# Substitutions in a nanobody against Salmonella single-stranded DNA-binding protein

A tyrosine on a strand of the Salmonella enterica single-stranded DNA-binding protein offered its aromatic ring to the nanobody studied here. All structures and outcomes below came from computation, and none was measured in an experiment.

Target sequence: MKRMAAQITAYGLLVEEPQTKTARNGAKMAVSRLAVYLPCDSSRNGQTTLWLSLVAFGEQADTLTGHRKGDVIIVSGGMRSARRRGKNGKVIRGYQVSADIIEPYRATGTQEATAQA

Starting nanobody: QLQLQESGPGLVKPSETLSLTCTVSGGSVSDRDYLWGWIRQPPGKGLEWIGHINSRGATIYNPSLENRVTISVDTSKNQFSLKLSSVTAADTAVYYCARAAISDPDNLHRGQGTLVTVSS

The two are predicted to dock like this:
């Protein structure tokens, strides 16, 4: 793995279904997008969102495509600045994480979707 | 038309558990495109995000509260709930339930809010 100036561990919500891709060298890869919710008391709703583009290769691509939109996952990996084209055609700067670790997130305590009395 | 209605006690004693329910009409808590969450505003302070839950039961909580907070969903009643344990006067706030689209989570539909006072 090439050395990266930034390394991140974050958890958040997958906001897109993971998509399988093939890299230029023929390697299996997958992409998705992660929303990391950050508390922010100066914002309109008390939070702001850090958007991370995810890319995963090989086994990590298989792991990522095993998840679905709406899943909460933990990712770790090298982070780089990346440009993408927004809806209006403008180039915008974002962040991309090459996910070396992808795990399901488990909050401490109870995490049930069961009915309550 | 989507409506979110908070219900629960307006007064809670210190050290007890604050419990609120949000009843959803004009939408479904089972909708995979949405998150269901809670925010609050203490008197004279900014808004504080508490957490949210998706249709599959996955939760994300504000780290400052996560060891005291539980958000749950009841699909049979089309409701979701907040429990905040071990409350103190600092938990006095207007509590809002909210729906956010997963694809645009900063764009919330909020309920009217309900004041909860923590006092002896």
């Amino acid at each position: 793995m090439k050395r990266m100036a930034a390394q991140i561990t974050a958890y958040g919500l997958l906001v897109e279904e993971p998509q399988t891709k093939t890299a230029r060298n023929g390697a299996k890869m997958a992409v998705s997008r992660l929303a990391v919710y950050l508390p922010c008391d100066s914002s309109r709703n008390g939070q702001t969102t850090l958007w991370l583009s995810l890319v995963a290769f090989g086994e990590q691509a298989d792991t990522l495509t095993g998840h679905r939109k709406g899943d909460v996952i933990i990712v770790s990996g090298g982070m780089r600045s990346a440009r993408r084209r927004g809806k209006n055609g403008k180039v915008i700067r974002g962040y991309q994480v090459s996910a070396d670790i992808i795990e399901p997130y488990r909050a401490t305590g109870t995490q049930e979707a069961t009915a309550q009395a | 038309q989507l409506q979110l209605q908070e219900s629960g006690p307006g007064l809670v004693k210190p050290s007890e558990t604050l419990s609120l329910t949000c009843t959803v009409s004009g939408g479904s808590v089972s909708d995979r495109d949405y998150l269901w969450g809670w925010i609050r505003q203490p008197p004279g302070k900014g808004l504080e995000w508490i957490g949210h839950i998706n249709s599959r039961g996955a939760t994300i909580y504000n780290p400052s509260l996560e060891n005291r907070v539980t958000i749950s969903v009841d699909t049979s009643k089309n409701q979701f709930s907040l429990k905040l344990s071990s409350v103190t006067a600092a938990d006095t706030a207007v509590y809002y339930c909210a729906r956010a689209a997963i694809s645009d989570p900063d764009n919330l539909h909020r309920g009217q809010g309900t004041l909860v006072t923590v006092s002896s």

That tyrosine, target Y37, shared the site with nonpolar L13 and V72, polar Q47 and T49, and charged R68, K69 and D71. Numbering runs sequentially along each chain, without an antibody scheme. Every substitution was in the binder, and each mutant was compared with the template, the best design up to that point.

## 1. D106S

In CDR3, D106 hydrogen-bonded to target Q47 and T49 and, through its backbone, to N45. With serine, predicted affinity decreased. S106 made no lasting contact, perhaps because it lacked the carboxylate's reach and charge.

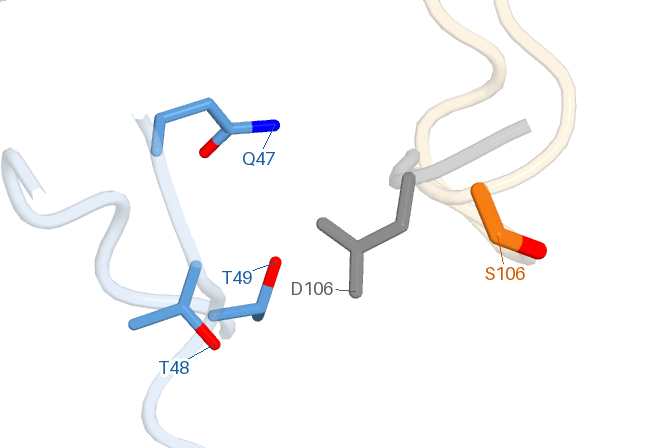
D106S beside target Q47, T48 and T49, with the old side chain gray, the new one orange and target residues blue. Each close-up shows one of several predicted models, with close polar atoms joined by dashes; the text follows the consensus of the predictions, so the two can differ.

## 2. D106T

Threonine replaced the same aspartate, the partner of target Q47 and T49. The mutant was a poorer predicted binder and could not be placed reliably. A hydroxyl again seemed an inadequate stand-in for the carboxylate.

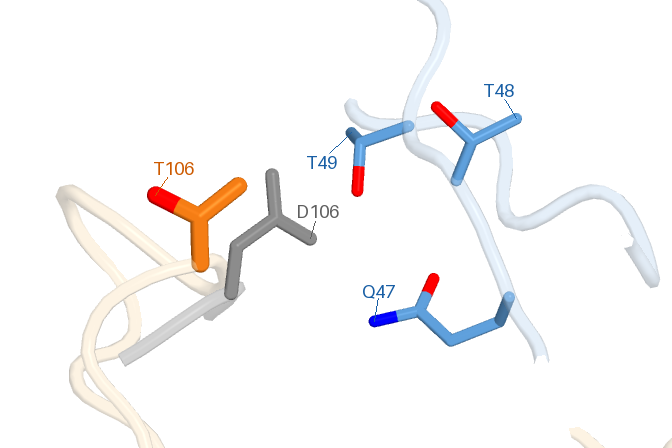
D106T with target Q47, T48 and T49.

## 3. P105L

CDR3's P105 rested against target Y37, T49 and W51. Leucine was inferior by the score. Its binding position was uncertain, but the larger side chain may have crowded this patch.

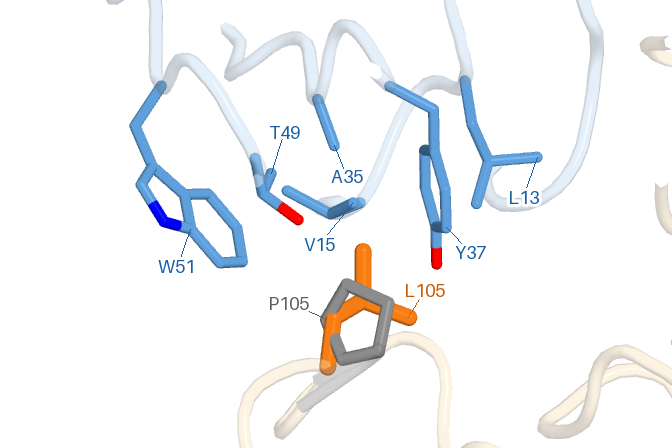
P105L near target Y37, T49 and W51.

## 4. H52V

H52 in CDR2 leaned on target Y37. Valine left predicted affinity about level, so the template stayed. V52 had no persistent contact, suggesting that the histidine contributed little.

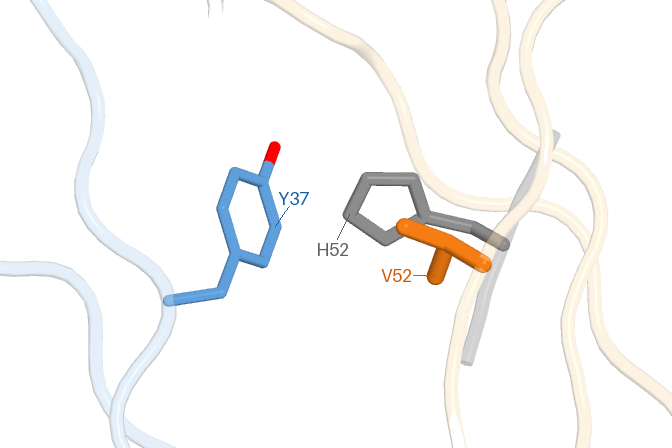
H52V beside target Y37.

## 5. D106M

Methionine took the place of the aspartate bonded to target Q47 and T49. Predicted affinity decreased sharply, and no dependable arrangement emerged. A long nonpolar chain probably could not satisfy these polar partners.

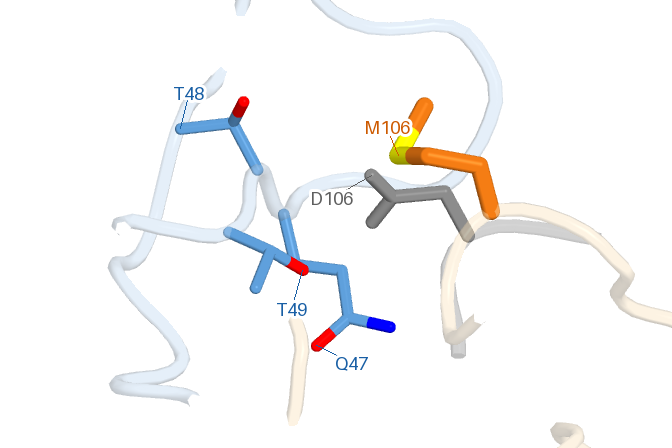
D106M with target Q47, T48 and T49.

## 6. I60S

CDR2's I60 lay across target Y11, G12, Y37 and V72. The serine mutant was a far poorer predicted binder, with no trustworthy placement. Shrinking the side chain to a polar stub likely removed important hydrophobic packing.

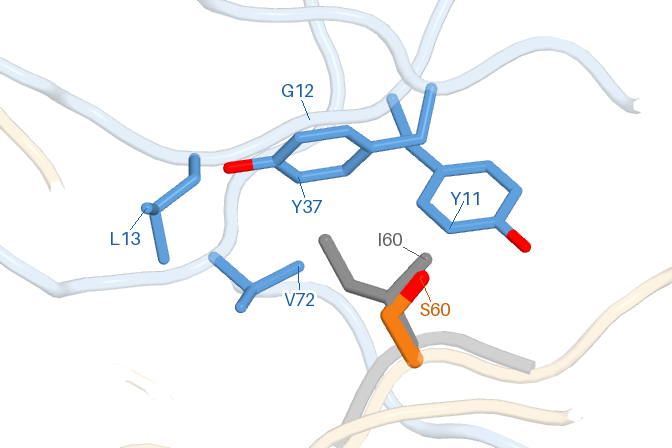
I60S, overlaid on the template's pose, with target Y11, G12, Y37 and V72.

## 7. D33S

D33 in CDR1 formed a salt bridge with target K69. Serine scored about the same and was not kept. The bridge vanished, but such ion pairs often gain little over contact with water, which may have applied here.

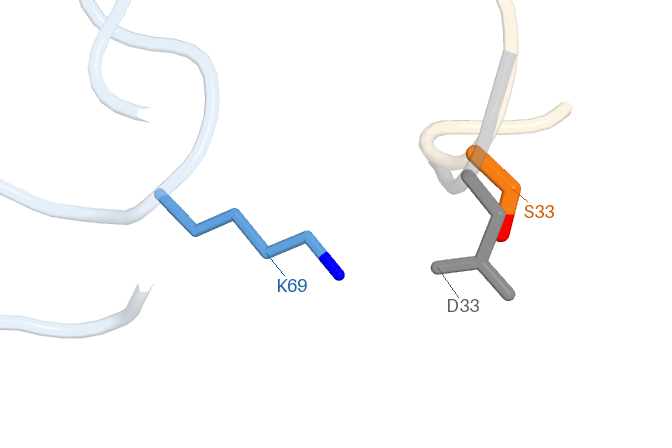
D33S beside target K69.

## 8. I53K

I53 in CDR2 had no regular partner on the target. With lysine, predicted affinity increased, and this mutant became the template. K53 made no stable contact either. Binder T59 and Y61 now met target A107, while Y61 lost its bond to target Y11 and N62 left target P39. These changes did not clearly explain the gain.

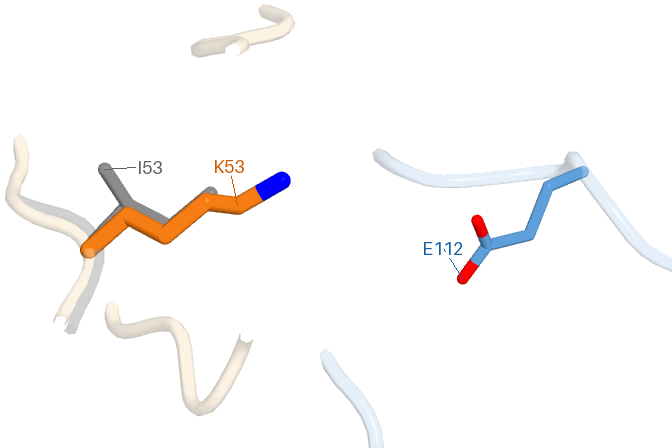
I53K with target E112.

## 9. R56Q

CDR2's R56 touched target R68 and formed a salt bridge with D71. Glutamine was comparable by the score, and the template was retained. Q56 held neither contact. Possibly the arginine's attraction to D71 had been offset by repulsion from R68.

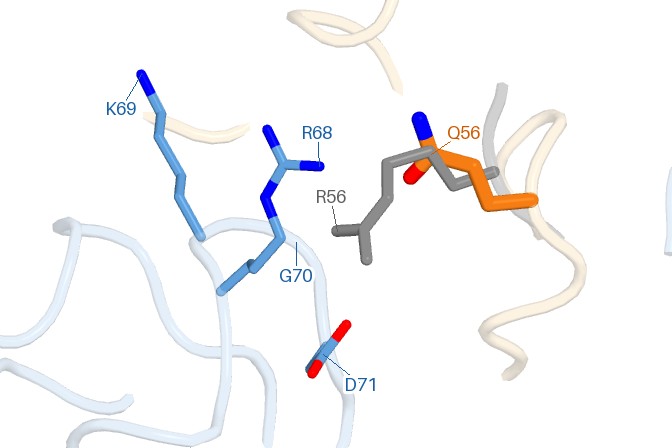
R56Q near target R68, K69, G70 and D71.

## 10. K53I+A58S+I102L

K53 lacked a stable contact, A58 grazed target G70, D71 and V72, and CDR3's I102 sat against target L13 and K69. Together the substitutions decreased predicted affinity. I53 remained unengaged, S58 brushed target V72 and T108, and L102 kept isoleucine's partners. Undoing I53K plausibly contributed, although the other substitutions were not isolated.

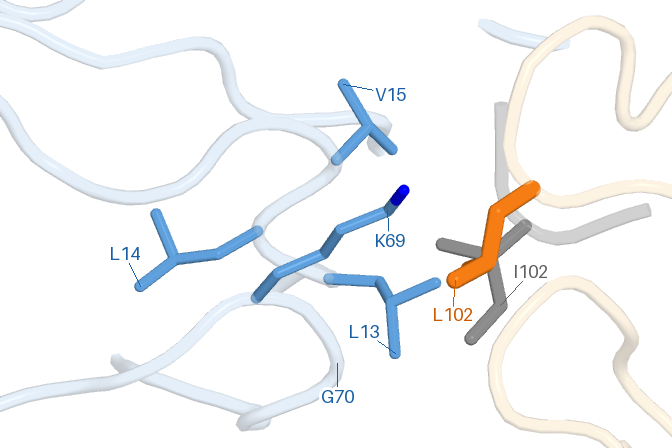
I102L with target L13, V15 and K69.

## 11. N54S+S55H+I102M

In CDR2, N54 hydrogen-bonded to the backbone of target G70 and S55 had no fixed partner, while CDR3's I102 touched target L13 and K69. This mutant was a better predicted binder and became the template. S54 kept the bond and nestled against G70, H55 bonded to the backbone of K69, and M102 also reached target V15. Binder R32 gained a salt bridge with target E17. A closer fit may have helped, but no single substitution could be credited.

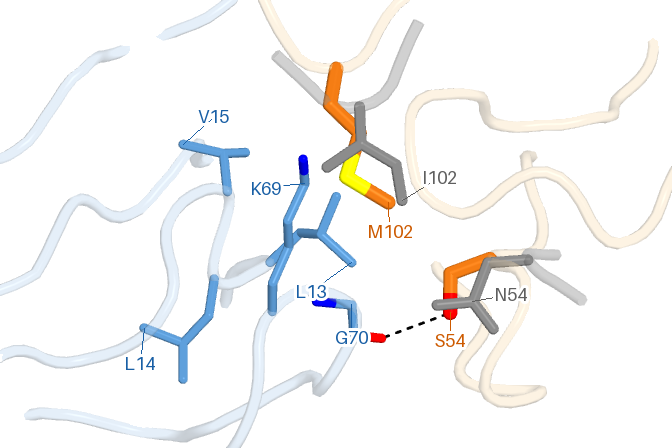
I102M and N54S with target L13, V15, K69 and G70.

## 12. A58S+I60L+M102F

A58 contacted target D71 and V72, I60 met target G12 and V72, and M102 covered target L13, V15 and K69. The combination was far inferior by the score. Yet S58 kept its partners, L60 exchanged G12 for target Y11 and Y37, and F102 added target G70. The contacts did not account for the loss.

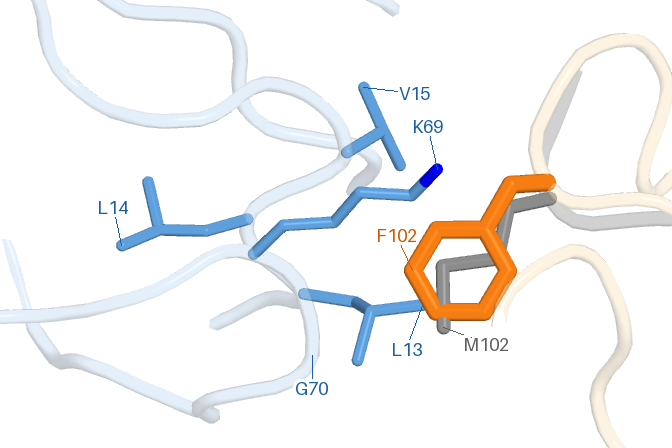
M102F with target L13, V15, K69 and G70.

## 13. L35F

CDR1's L35 lay against target L13 and Y37. Predicted affinity decreased with phenylalanine. F35 touched the same residues, but binder P105 lost contact with target T49, so the bulkier ring may have disturbed nearby packing.

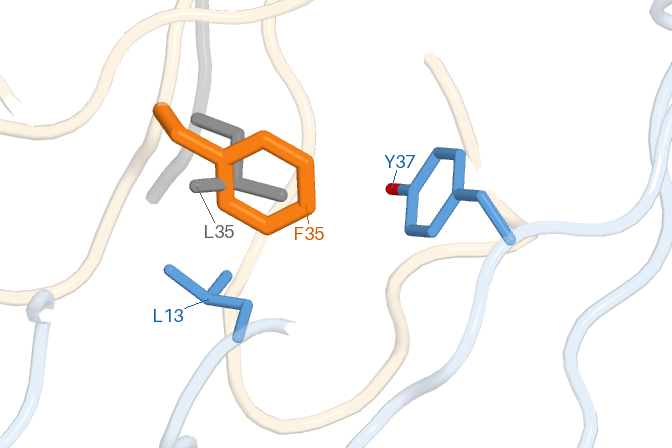
L35F beside target L13 and Y37.

## 14. S54R

S54 sat against target G70 and bonded to its backbone. Arginine gave a much poorer predicted binder. R54 bonded to the backbone of target K69 instead, the nanobody shifted, and binder R32 and D33 lost their salt bridges with target E17 and K69. The long cationic chain probably fitted badly beside the target's lysine.

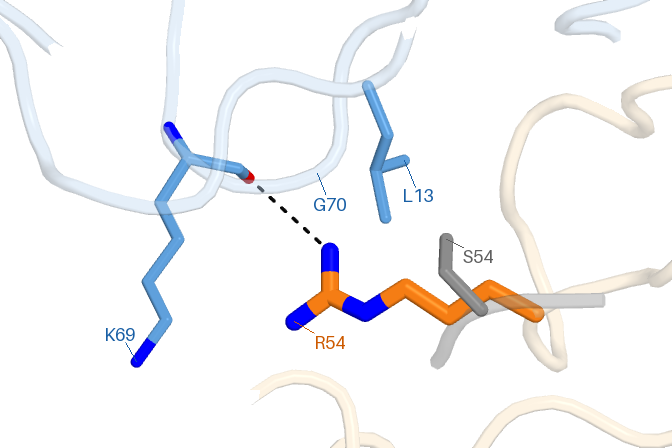
S54R near target L13, K69 and G70.

## 15. T59R+P105A+L108V

CDR2's T59 skimmed target V72. In CDR3, P105 met target Y37, T49 and W51, and L108 touched target N45. Predicted affinity was essentially unchanged, and none of the substitutions was carried forward. R59 contacted target A107 and bonded through its backbone to Y11, A105 made only glancing contacts, and V108 retained N45. Gains and losses may have cancelled.

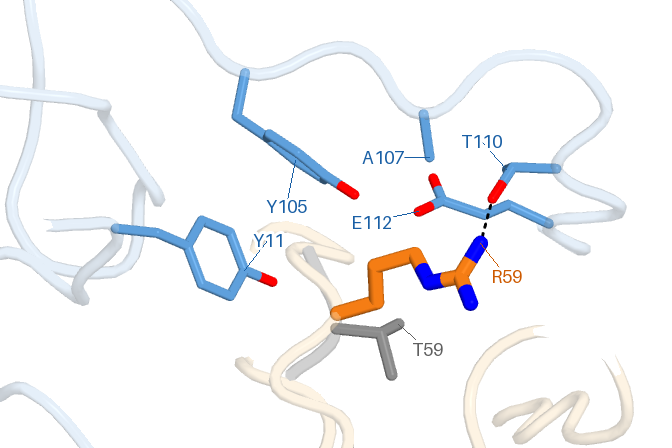
T59R with target Y11, Y105 and A107.

## 16. P105S

Serine replaced the proline lying against target Y37, T49 and W51. The mutant was superior by the score and became the template. S105 hydrogen-bonded to T49, and binder framework residue I39 reached target N45. A small polar side chain apparently suited a spot where leucine had fared poorly.

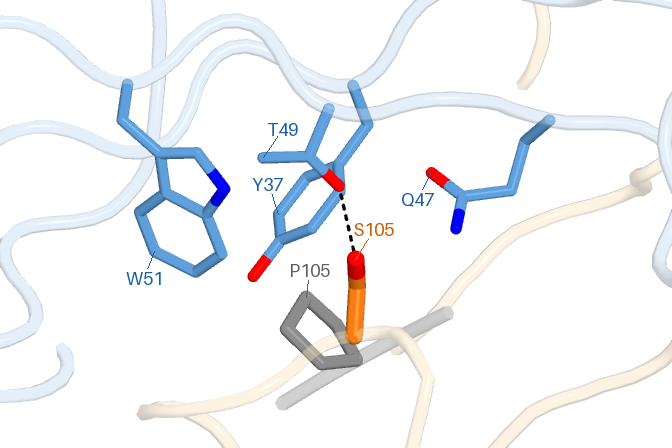
P105S with target Y37, Q47, T49 and W51.

## 17. R56W+A58M+D106E

R56 lay along target R68, G70 and D71, pairing with the last. A58 touched target D71 and V72, and the backbone of D106 now bonded to target R44. Predicted affinity decreased steeply, and the modelled complex was too uncertain to assign contacts. Every side chain grew, so crowding was plausible, but its source could not be singled out.

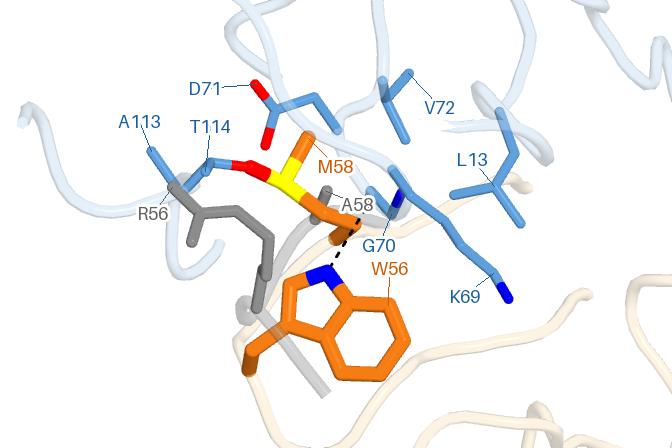
A58M and R56W near target G70, D71 and V72.

## 18. L35F

In the template carrying S105, L35 still contacted target L13 and Y37. Phenylalanine this time made a far poorer predicted binder. The contacts were unchanged and gave no explanation, though both attempts suggested that leucine's shape fitted better.

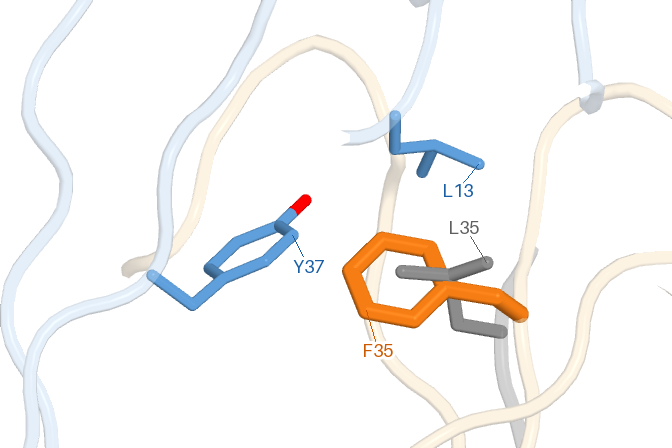
L35F with target L13 and Y37.

## 19. G57K

G57 in CDR2 made no consistent target contact. Lysine was about equal by the score and was not adopted. K57 reached target A115 near the chain's end, while binder R56 and A58 lost packing against target D71. Binder H52 and Y61 gained contacts with target Y37 and Y11, so the changes may have balanced out.

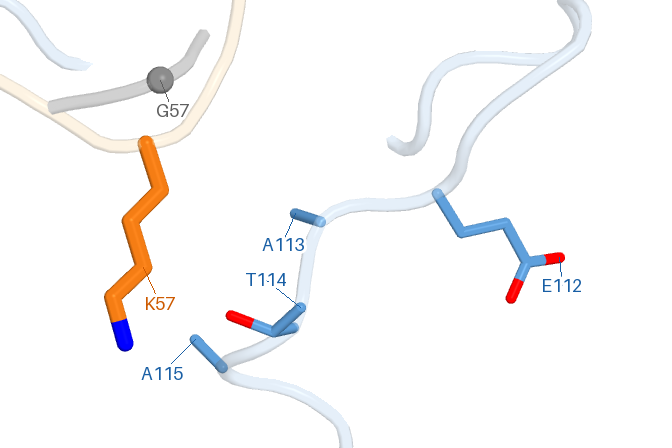
G57K beside target E112, A113, T114 and A115.

## The best design and what the predictions favor

Mutant 16 was the best overall, carrying I53K+N54S+S55H+I102M+P105S. It was a far better predicted binder than the start, and its interface was modelled with moderate confidence.

Final nanobody: QLQLQESGPGLVKPSETLSLTCTVSGGSVSDRDYLWGWIRQPPGKGLEWIGHKSHRGATIYNPSLENRVTISVDTSKNQFSLKLSSVTAADTAVYYCARAAMSDSDNLHRGQGTLVTVSS

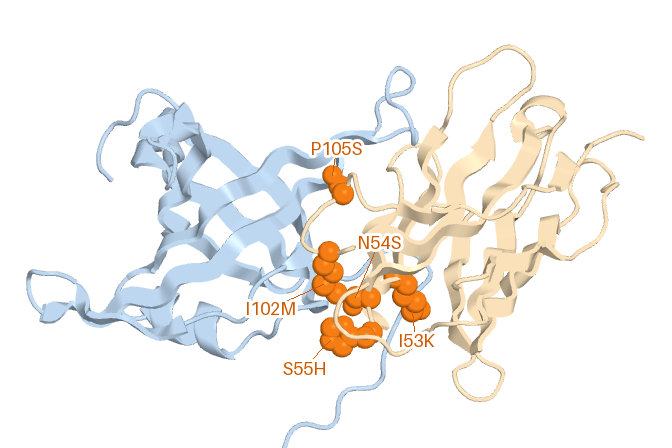
The final complex, with the target pale blue, the binder pale orange and side chains that differ from the start as orange spheres.

The predictions favor aliphatic side chains over the target's L13, Y37 and V72 surface: isoleucine at binder position 60, leucine at 35 and, on evidence from combined substitutions, methionine at 102. Framework W49 also covered target Y37 and P39 but was never varied. Around this core, they favor compact polar residues, with serine at 54 against target G70, serine at 105 against target T49, and aspartate at 106 beside the target's R44 loop. Lysine at 53 was preferred for unclear reasons, whereas the salt bridges from binder 33 and 56 each appeared dispensable. The predictions argue against serine at 60, phenylalanine at 35, arginine at 54, leucine at 105 and all the replacements tried for D106.